A site that mixes nonpolar side chains, charged groups and exposed backbone poses a chemical problem: a binder must cover the greasy parts while finding partners for the polar groups it takes away from water. Here the target is KdsC, the 3-deoxy-D-manno-octulosonate 8-phosphate phosphatase of Pseudodesulfovibrio, and the binder is a nanobody. All the structures and binding outcomes that follow come from prediction, and none from measurement.

Target sequence: MVDRALELAKNIKLIVLDVDGVLTDGGLYFGDDGLIMKRFNVQDGFGIKLAQSAGLHIGVITGLNQKPVERRVSELGITLYSPGHHHKVAPFLAMCESLGIQPEQAAFMGDDWIDLGVMSKAGLALSVPNGLPEVIEAADWVSARKGGEGAVREAIGFILEAQGLLEDAKKQWVE

Starting nanobody: DVQLQASGGGSVQAGGSLRLSCVASQNLPDLILMGWYRQVPGSQRERVALISDEKIVYAGSVEGRFTISRDNAKNSIYLQMNNLKPEDSAVYYCRAVKLNSYWGQGTQVTVSS

The two are predicted to dock like this:
């Protein structure tokens, strides 16, 4: 039997990520005076750099608009960033249009009901083991690592390997 | 790879009960999602019940009548179907997710009026 997720991954040119529950564990850290903190995983960050070096585009769509996310996205060189969207299909389609690609050439990684619409439009739907049952059900592929614990690194590795790009991407960094 | 063996189907009159079983070849805690689906000829498979960790989801048409459960010691999930109706007649499939999705072979449920 042909692995459906593997075949879909071969066509991907854009990987679009949710933030909370995907790039993070979904935890919110509130302090006094409006302080908001988020925890990101450094291996996810390097995975994003590997994908970019291999010629893939990275996008981020989130329902929130928060400074820690803006900072993380900026330091990773992610220009396709759409915060403050509780309806994610329109910004997802806009990212595809800006790159001149079809939605079937983009992946989306989500964890909650807000992600189901965009996952249904994506060519490759990805999720995490900490996602809701309906989201895992809708996914073509689910990481073994949880959100915020390397799930994004694992998804990127899967896609790069499916495209035969992983070994060449690694060589650019082992020098 | 996960192997799934579904059983427990059969014929029953409306108002009756059946219990479906699905045995997995791997330990259930290693599986991210398990569930039951059903299909009538000419239609798409539809969700009946899902279980992921401690979260359970039912289709609206079966809520209150069907119960999904699991027994980790027997590597099995179950679907207890009570107050069965003719529209519940279908082939019932179990599903498991680890990295990929795996399906059982299906078990026929027939409810006569």
């Amino acid at each position: 039997m042909v692995d459906r997720a593997l075949e879909l991954a071969k066509n991907i040119k854009l990987i679009v990520l949710d933030v909370d529950g995907v790039l993070t564990d979904g935890g919110l850290y509130f302090g006094d005076d409006g302080l908001i903190m988020k925890r990101f995983n450094v291996q996810d960050g390097f995975g994003i750099k590997l994908a970019q070096s291999a010629g893939l585009h990275i996008g981020v769509i989130t329902g929130l608009n928060q400074k820690p996310v803006e900072r993380r996205v900026s330091e990773l060189g992610i220009t396709l960033y759409s915060p403050g969207h509780h309806h994610k299909v329109a910004p997802f389609l806009a990212m595809c249009e800006s790159l001149g690609i079809q939605p079937e050439q983009a992946a989306f990684m989500g964890d909650d009901w807000i992600d189901l619409g965009v996952m249904s439009k994506a060519g490759l739907a990805l999720s995490v083991p900490n996602g809701l049952p309906e989201v895992i059900e809708a996914a073509d592929w689910v990481s073994a690592r949880k959100g915020g614990e390397g799930a994004v690194r694992e998804a990127i590795g899967f896609i790069l390997e499916a495209q035969g790009l992983l070994e060449d991407a690694k060589k650019q960094w082992v020098e | 790879d996960v192997q799934l063996q579904a059983s427990g189907g059969g014929s029953v009159q409306a108002g009756g009960s059946l219990r479906l079983s699905c045995v997995a070849s791997q330990n259930l805690p290693d599986l991210i999602l398990m569930g039951w689906y059903r299909q009538v000829p000419g239609s798409q498979r539809e969700r009946v019940a899902l279980i992921s960790d401690e979260k359970i989801v039912y289709a609206g048409s079966v809520e209150g009548r069907f119960t999904i459960s699991r027994d980790n010691a027997k590597n099995s999930i179950y679907l207890q179907m009570n107050n069965l109706k003719p529209e519940d007649s279908a082939v019932y499939y179990c599903r498991a997710v680890k990295l990929n999705s795996y399906w059982g072979q299906g078990t026929q449920v027939t409810v006569s009026s």

Residues are numbered sequentially along each chain, without an antibody numbering scheme. Mutations are always in the binder, and each is made on the working design, the best so far. At first that is the starting nanobody, which the model cannot place reliably on the target.

## Design 1: positions 95 and 99

In simulations of the complex, the variant with p.Arg95His and p.Leu99Val is predicted to bind less favorably than the working design. Both mutations shorten CDR3 side chains, and the first largely removes a positive charge. Neither design docks reliably, so contacts cannot explain the difference.

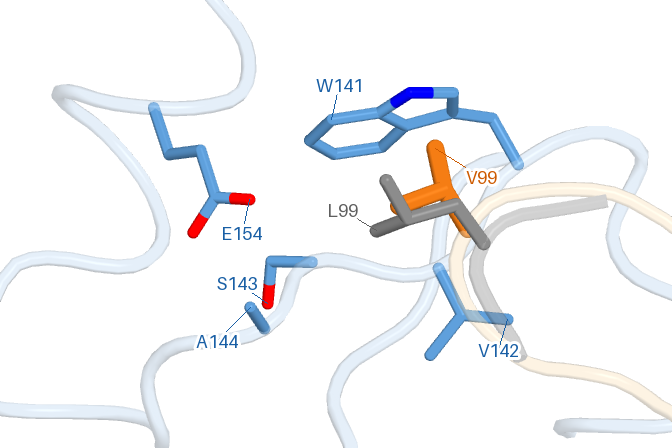
The p.Leu99Val mutation, with the old side chain in gray, the new in orange, and target residues including Trp141, Val142 and Glu154 in blue. The close-ups each come from a single predicted structure, whose polar contacts are dashed; the text goes by what most predictions agree on, which may be fewer bonds.

## Design 2: position 55

With p.Lys55Glu in place, predicted binding falls. This reverses a charge in CDR2, but the binder's placement stays uncertain, so we cannot point to a cause.

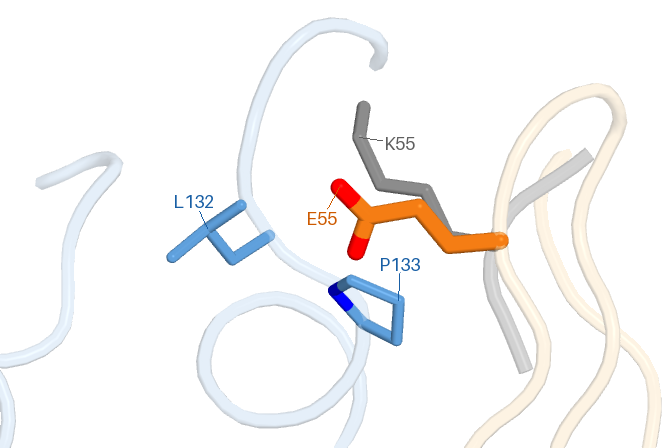
The p.Lys55Glu mutation with target Leu132 and Pro133.

## Design 3: position 52

Our model estimates that p.Ser52Tyr diminishes binding. A small CDR2 hydroxyl side chain gives way to an aromatic one, again with no dependable complex to interpret.

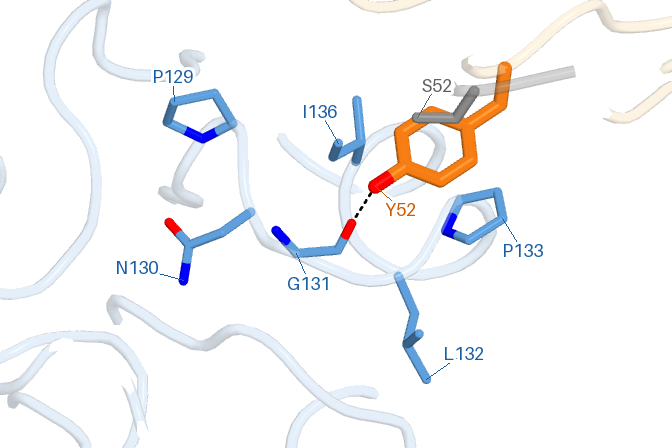
The p.Ser52Tyr mutation with target Pro129, Pro133 and Ile136.

## Design 4: positions 55 and 100

The predicted interaction suffers when p.Lys55Trp and p.Asn100Arg are combined. CDR2 gains a large ring and CDR3 a positive charge. The docking remains unresolved, and the two effects cannot be separated.

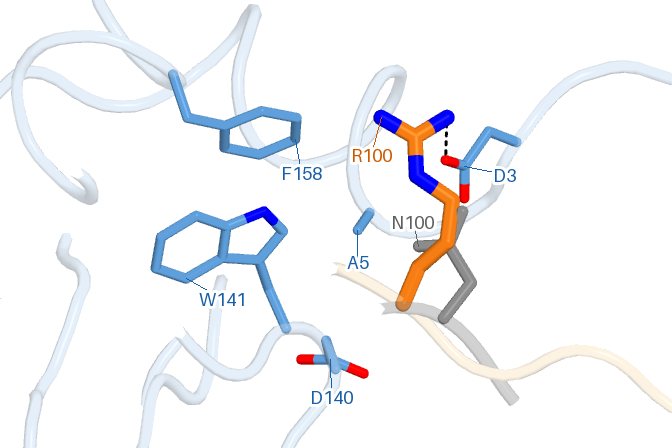
The p.Asn100Arg mutation with target Asp3, Asp140 and Trp141.

## Design 5: position 52

Carrying p.Ser52Lys, the binder forms a far stronger predicted interaction than the working design does. A well-defined complex now appears. Lys52 in CDR2 hydrogen-bonds to the backbone of target Pro129 and lies against Pro133 and Ile136 in a target helix.

Lysine probably suits this spot because it has two chemistries: a hydrocarbon stem to cover nonpolar residues and an amino tip to donate to a backbone carbonyl. This becomes the working design.

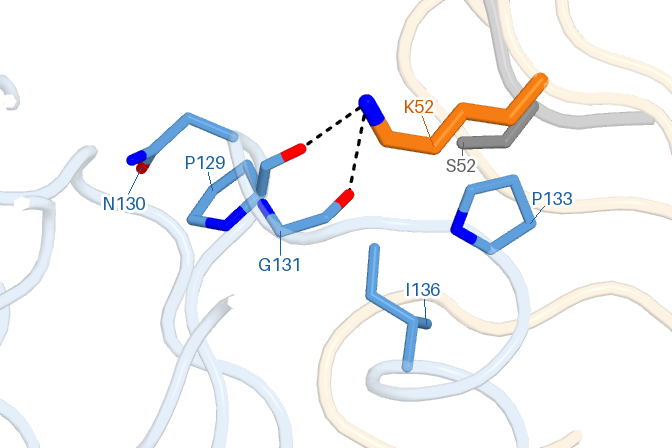
The p.Ser52Lys mutation with target Pro129, Pro133 and Ile136.

## Design 6: position 95

The p.Arg95Phe variant is predicted to bind less favorably than the working design. Arg95 in CDR3 only grazes target Glu137 and Ala139, whereas phenylalanine rests against Glu137. Closer contact need not help: a nonpolar ring beside a carboxylate may be a poor trade for a positive charge. We keep arginine.

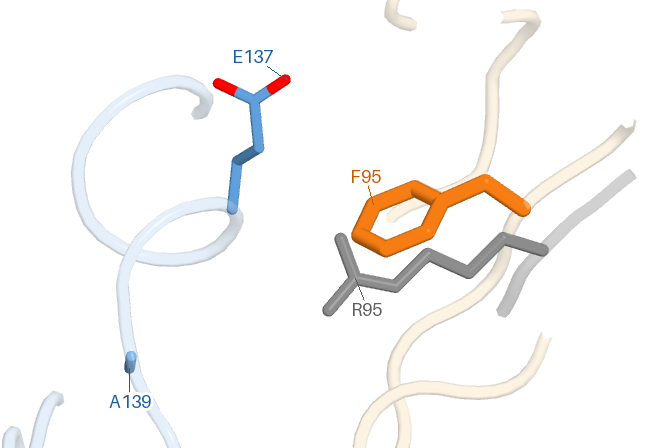
The p.Arg95Phe mutation with target Glu137 and Ala139.

## Design 7: positions 52 and 55

With p.Lys52Asn and p.Lys55Leu in place, predicted binding falls sharply. Both lysines touched target Pro133, and Lys52 also reached Ile136 and the Pro129 backbone. Now the binder has no reliable placement. Asparagine may be too short to do the work of Lys52, although the paired change prevents us from assigning blame.

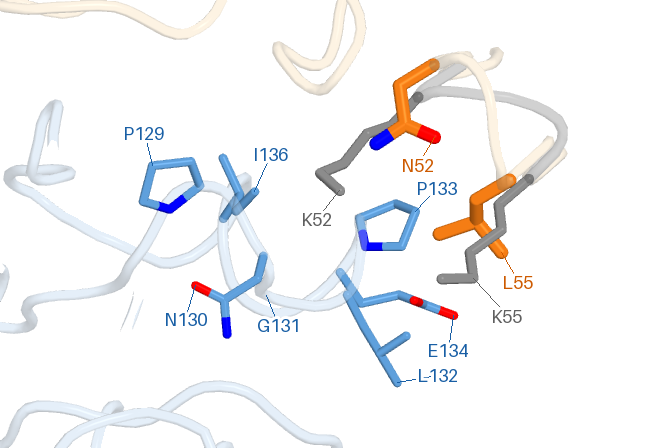
The p.Lys52Asn and p.Lys55Leu variant laid onto the earlier design's pose, with target Pro129, Pro133 and Ile136.

## Design 8: position 99

The model estimates that p.Leu99Tyr boosts binding. Leu99 in CDR3 makes a backbone-to-backbone hydrogen bond with Val142, in a target loop, and leans on Ser143 and Ala144. Tyrosine keeps that bond and the Ala144 contact, trades Ser143 for Trp141, and hydrogen-bonds to target Glu154. Its hydroxyl offers the carboxylate a donor that leucine lacks, which plausibly explains the gain. Tyr99 joins the working design.

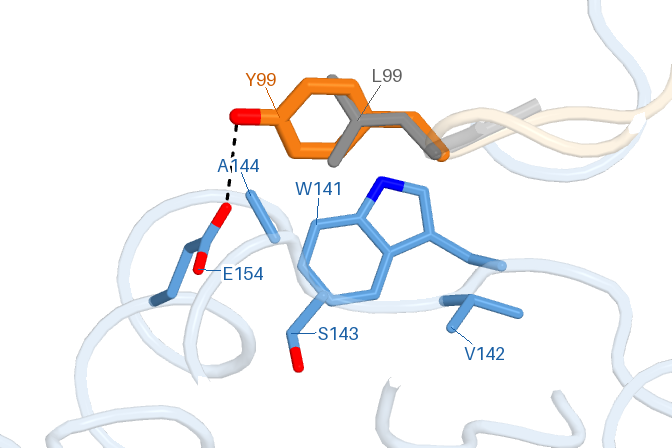
The p.Leu99Tyr mutation with target Trp141, Val142, Ala144 and Glu154.

## Design 9: position 33

The computed interaction suffers greatly with p.Leu33Phe. Leu33 in CDR1 nestles against Pro133, Ile136 and Glu137 on the target helix. With phenylalanine, the model no longer settles on a complex, perhaps because a broad, rigid ring cannot fit the same space.

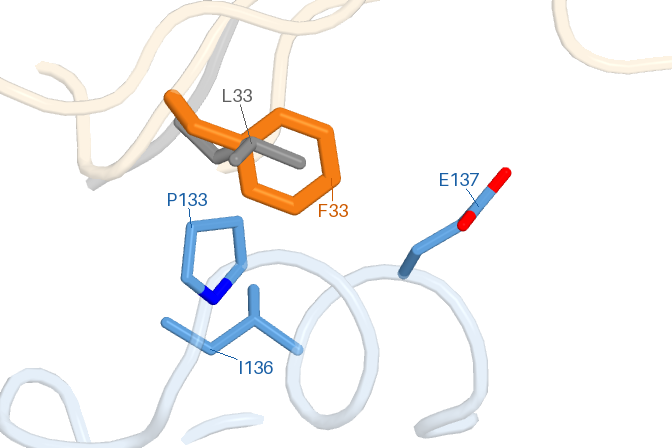
The p.Leu33Phe mutation with target Pro133, Ile136 and Glu137.

## Design 10: position 33

Carrying p.Leu33Ala, the binder is predicted to interact far more weakly. The defined complex again disappears. A methyl group probably cannot cover the helix face as leucine does. Together with phenylalanine, this suggests a narrow requirement for size and shape.

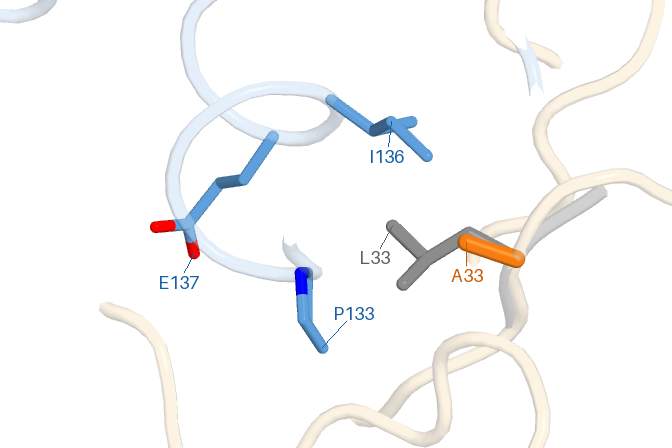
The p.Leu33Ala variant laid onto the earlier design's pose, with target Pro133, Ile136 and Glu137.

## Design 11: position 32

In simulations, the p.Ile32Phe variant is predicted to bind about as favorably as the working design. Ile32 in CDR1 touches target Pro129, Ile136 and Val142. Phenylalanine gives up Ile136 and reaches Ser143 and Ala144, while binder Tyr99 loses its hydrogen bond to Glu154. The gains and losses may cancel, and Ile32 stays.

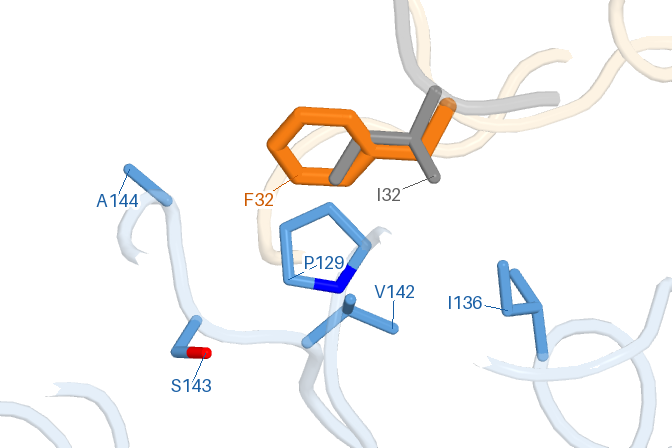
The p.Ile32Phe mutation with target Pro129, Ile136, Val142 and Ala144.

## Design 12: positions 33 and 52

With p.Leu33Tyr and p.Lys52Trp in place, modelled binding drops steeply. The original residues both meet target Pro133 and Ile136, and the variant has no trustworthy docking. Two large rings may crowd this shared surface, and tryptophan lacks lysine's flexible reach to the Pro129 backbone. Either mutation could be responsible.

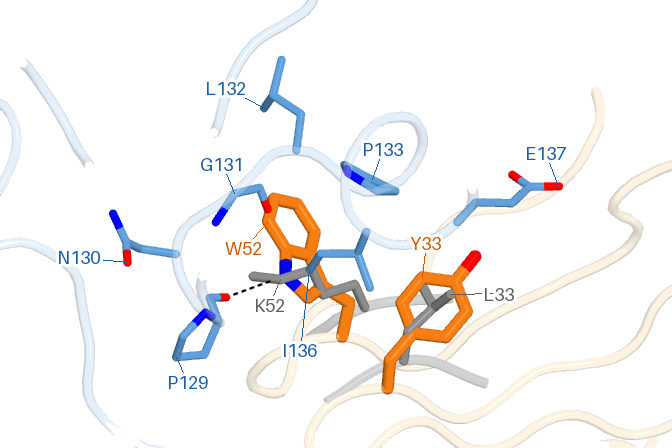
The p.Leu33Tyr and p.Lys52Trp mutations with target Pro129, Pro133, Ile136 and Glu137.

## Design 13: position 99

Our model estimates that p.Tyr99Gln improves binding. Glutamine retains the hydrogen bonds to target Glu154 and the Val142 backbone, as well as contact with Trp141, but leaves Ala144. The ring is therefore dispensable. A flexible amide may present its donor more comfortably, though the contacts alone do not explain the gain. We carry Gln99 forward.

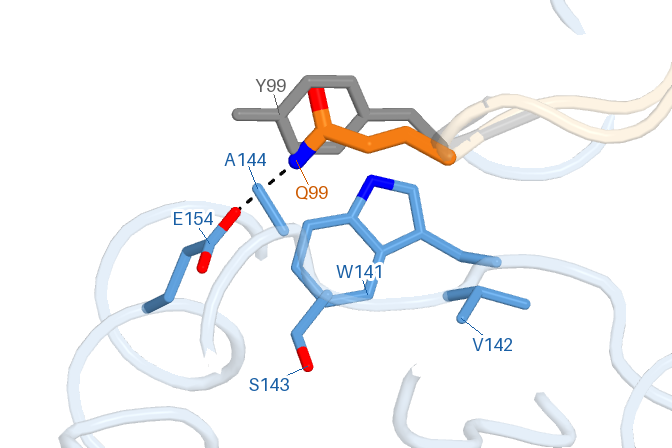
The p.Tyr99Gln mutation with target Trp141, Val142 and Glu154.

## Design 14: positions 55 and 100

The predicted interaction benefits from p.Lys55Glu together with p.Asn100Ile. Glu55 lies against target Pro133, as lysine did. Asn100 merely brushed target Ala5, Asp140 and Trp141, whereas Ile100 settles against Asp3, and binder Gln99 loses contact with Trp141.

Neither mutation can take the credit alone, and both enter the working design. Notice that p.Lys55Glu was predicted to be unfavorable by itself in the starting nanobody, so its effect may depend on the surrounding sequence.

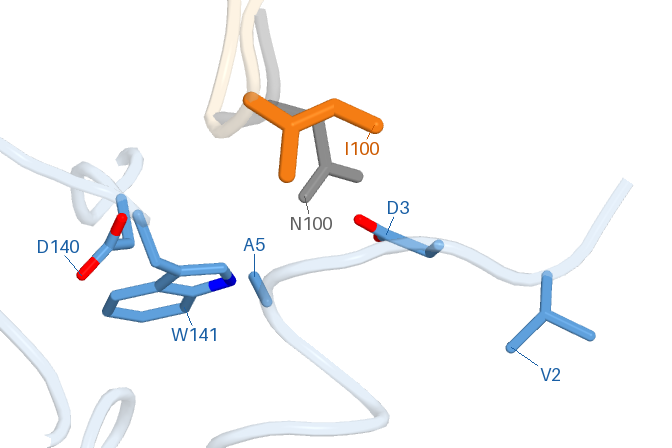
The p.Asn100Ile mutation with target Asp3, Ala5, Asp140 and Trp141.

## Design 15: position 100

Carrying p.Ile100Thr, the binder forms a predicted interaction that roughly matches that of the working design. Contact shifts from target Asp3 to Met1 and Val2. Binder Gln99 trades its packing against Val142 for a further hydrogen bond to that residue's backbone. Position 100 seems to accept either a polar or a nonpolar branched side chain, and Ile100 remains.

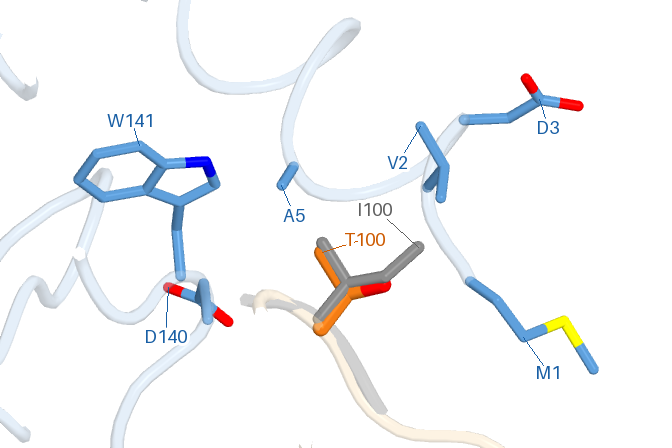
The p.Ile100Thr mutation with target Met1, Val2 and Asp3.

## Design 16: position 50

In simulations, the p.Leu50Arg variant is predicted to bind far less favorably. Leu50 in CDR2 sits against target Pro133 and Glu137. We might expect arginine to pair with the glutamate, but it touches only Pro133. Binder Tyr37 also loses its packing against Glu137, and Glu55 and Val57 leave Pro133, although Ile100 gains target Trp141. The long, charged side chain apparently disturbs the fit around the helix.

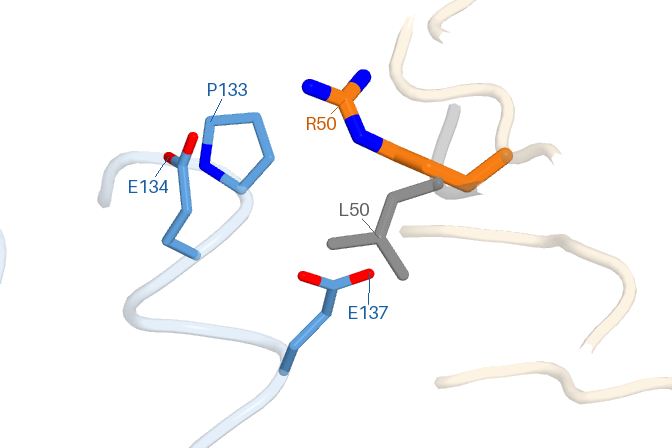
The p.Leu50Arg mutation with target Pro133, Glu134 and Glu137.

## Design 17: position 32

With p.Ile32Val in place, predicted binding stays about level. The shorter valine keeps no lasting contact with target Pro129, Ile136 or Val142. Binder Lys52 gains a hydrogen bond to the backbone of target Gly131, while Gln99 loses its packing against Val142. As with phenylalanine, small adjustments elsewhere may compensate. Ile32 is retained.

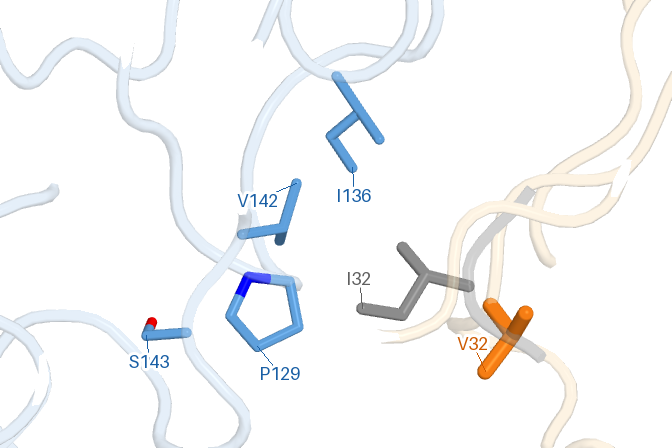
The p.Ile32Val mutation with target Pro129, Ile136 and Val142.

## Design 18: position 52

The model estimates that p.Lys52Ser, a return to the starting residue, weakens binding. Serine only skims target Pro133, giving up Ile136 and the hydrogen bond to the Pro129 backbone. Binder Glu55 also comes close to target Glu134, where like charges may repel. The complex persists, but the result supports the value of lysine's reach, and Lys52 stays.

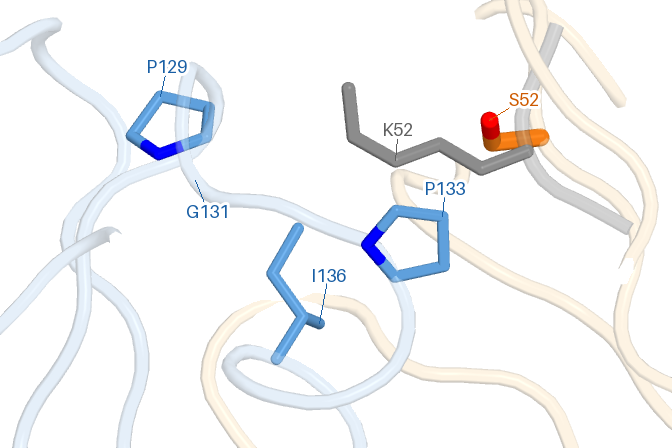
The p.Lys52Ser mutation with target Pro129, Pro133 and Ile136.

## What the target asks of a binder

The best design overall is design 14, which differs from the start by p.Ser52Lys, p.Lys55Glu, p.Leu99Gln and p.Asn100Ile. It has a confidently modelled interface and far better predicted binding than the starting nanobody.

Final nanobody: DVQLQASGGGSVQAGGSLRLSCVASQNLPDLILMGWYRQVPGSQRERVALIKDEEIVYAGSVEGRFTISRDNAKNSIYLQMNNLKPEDSAVYYCRAVKQISYWGQGTQVTVSS

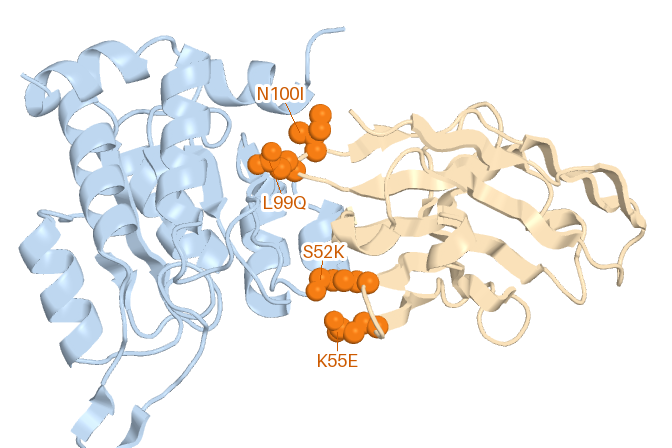
The whole final complex, with the target in pale blue, the binder in pale orange and the side chains that differ from the start as orange spheres.

The predictions favor close aliphatic cover for target Pro133 and Ile136. Binder Leu33 and Leu50 supply it, with Val57 and Val97 alongside, and Lys52 adds a long stem with a donor for the Pro129 backbone.

Target Glu137 is met by polar partners: a salt bridge from framework Arg47, a hydrogen bond from framework Tyr37, and a hydrogen bond to its backbone from Arg95. Of these, only Arg95 was varied. At binder position 99, the predictions favor a backbone bond to target Val142 and a side chain that can donate to Glu154, with glutamine preferred to tyrosine.

Binder positions 32 and 100 appear more forgiving, and the separate worth of Glu55 is unresolved. The predictions advise against an aromatic ring or alanine at position 33, arginine at 50, a short or aromatic residue at 52, and phenylalanine in place of Arg95.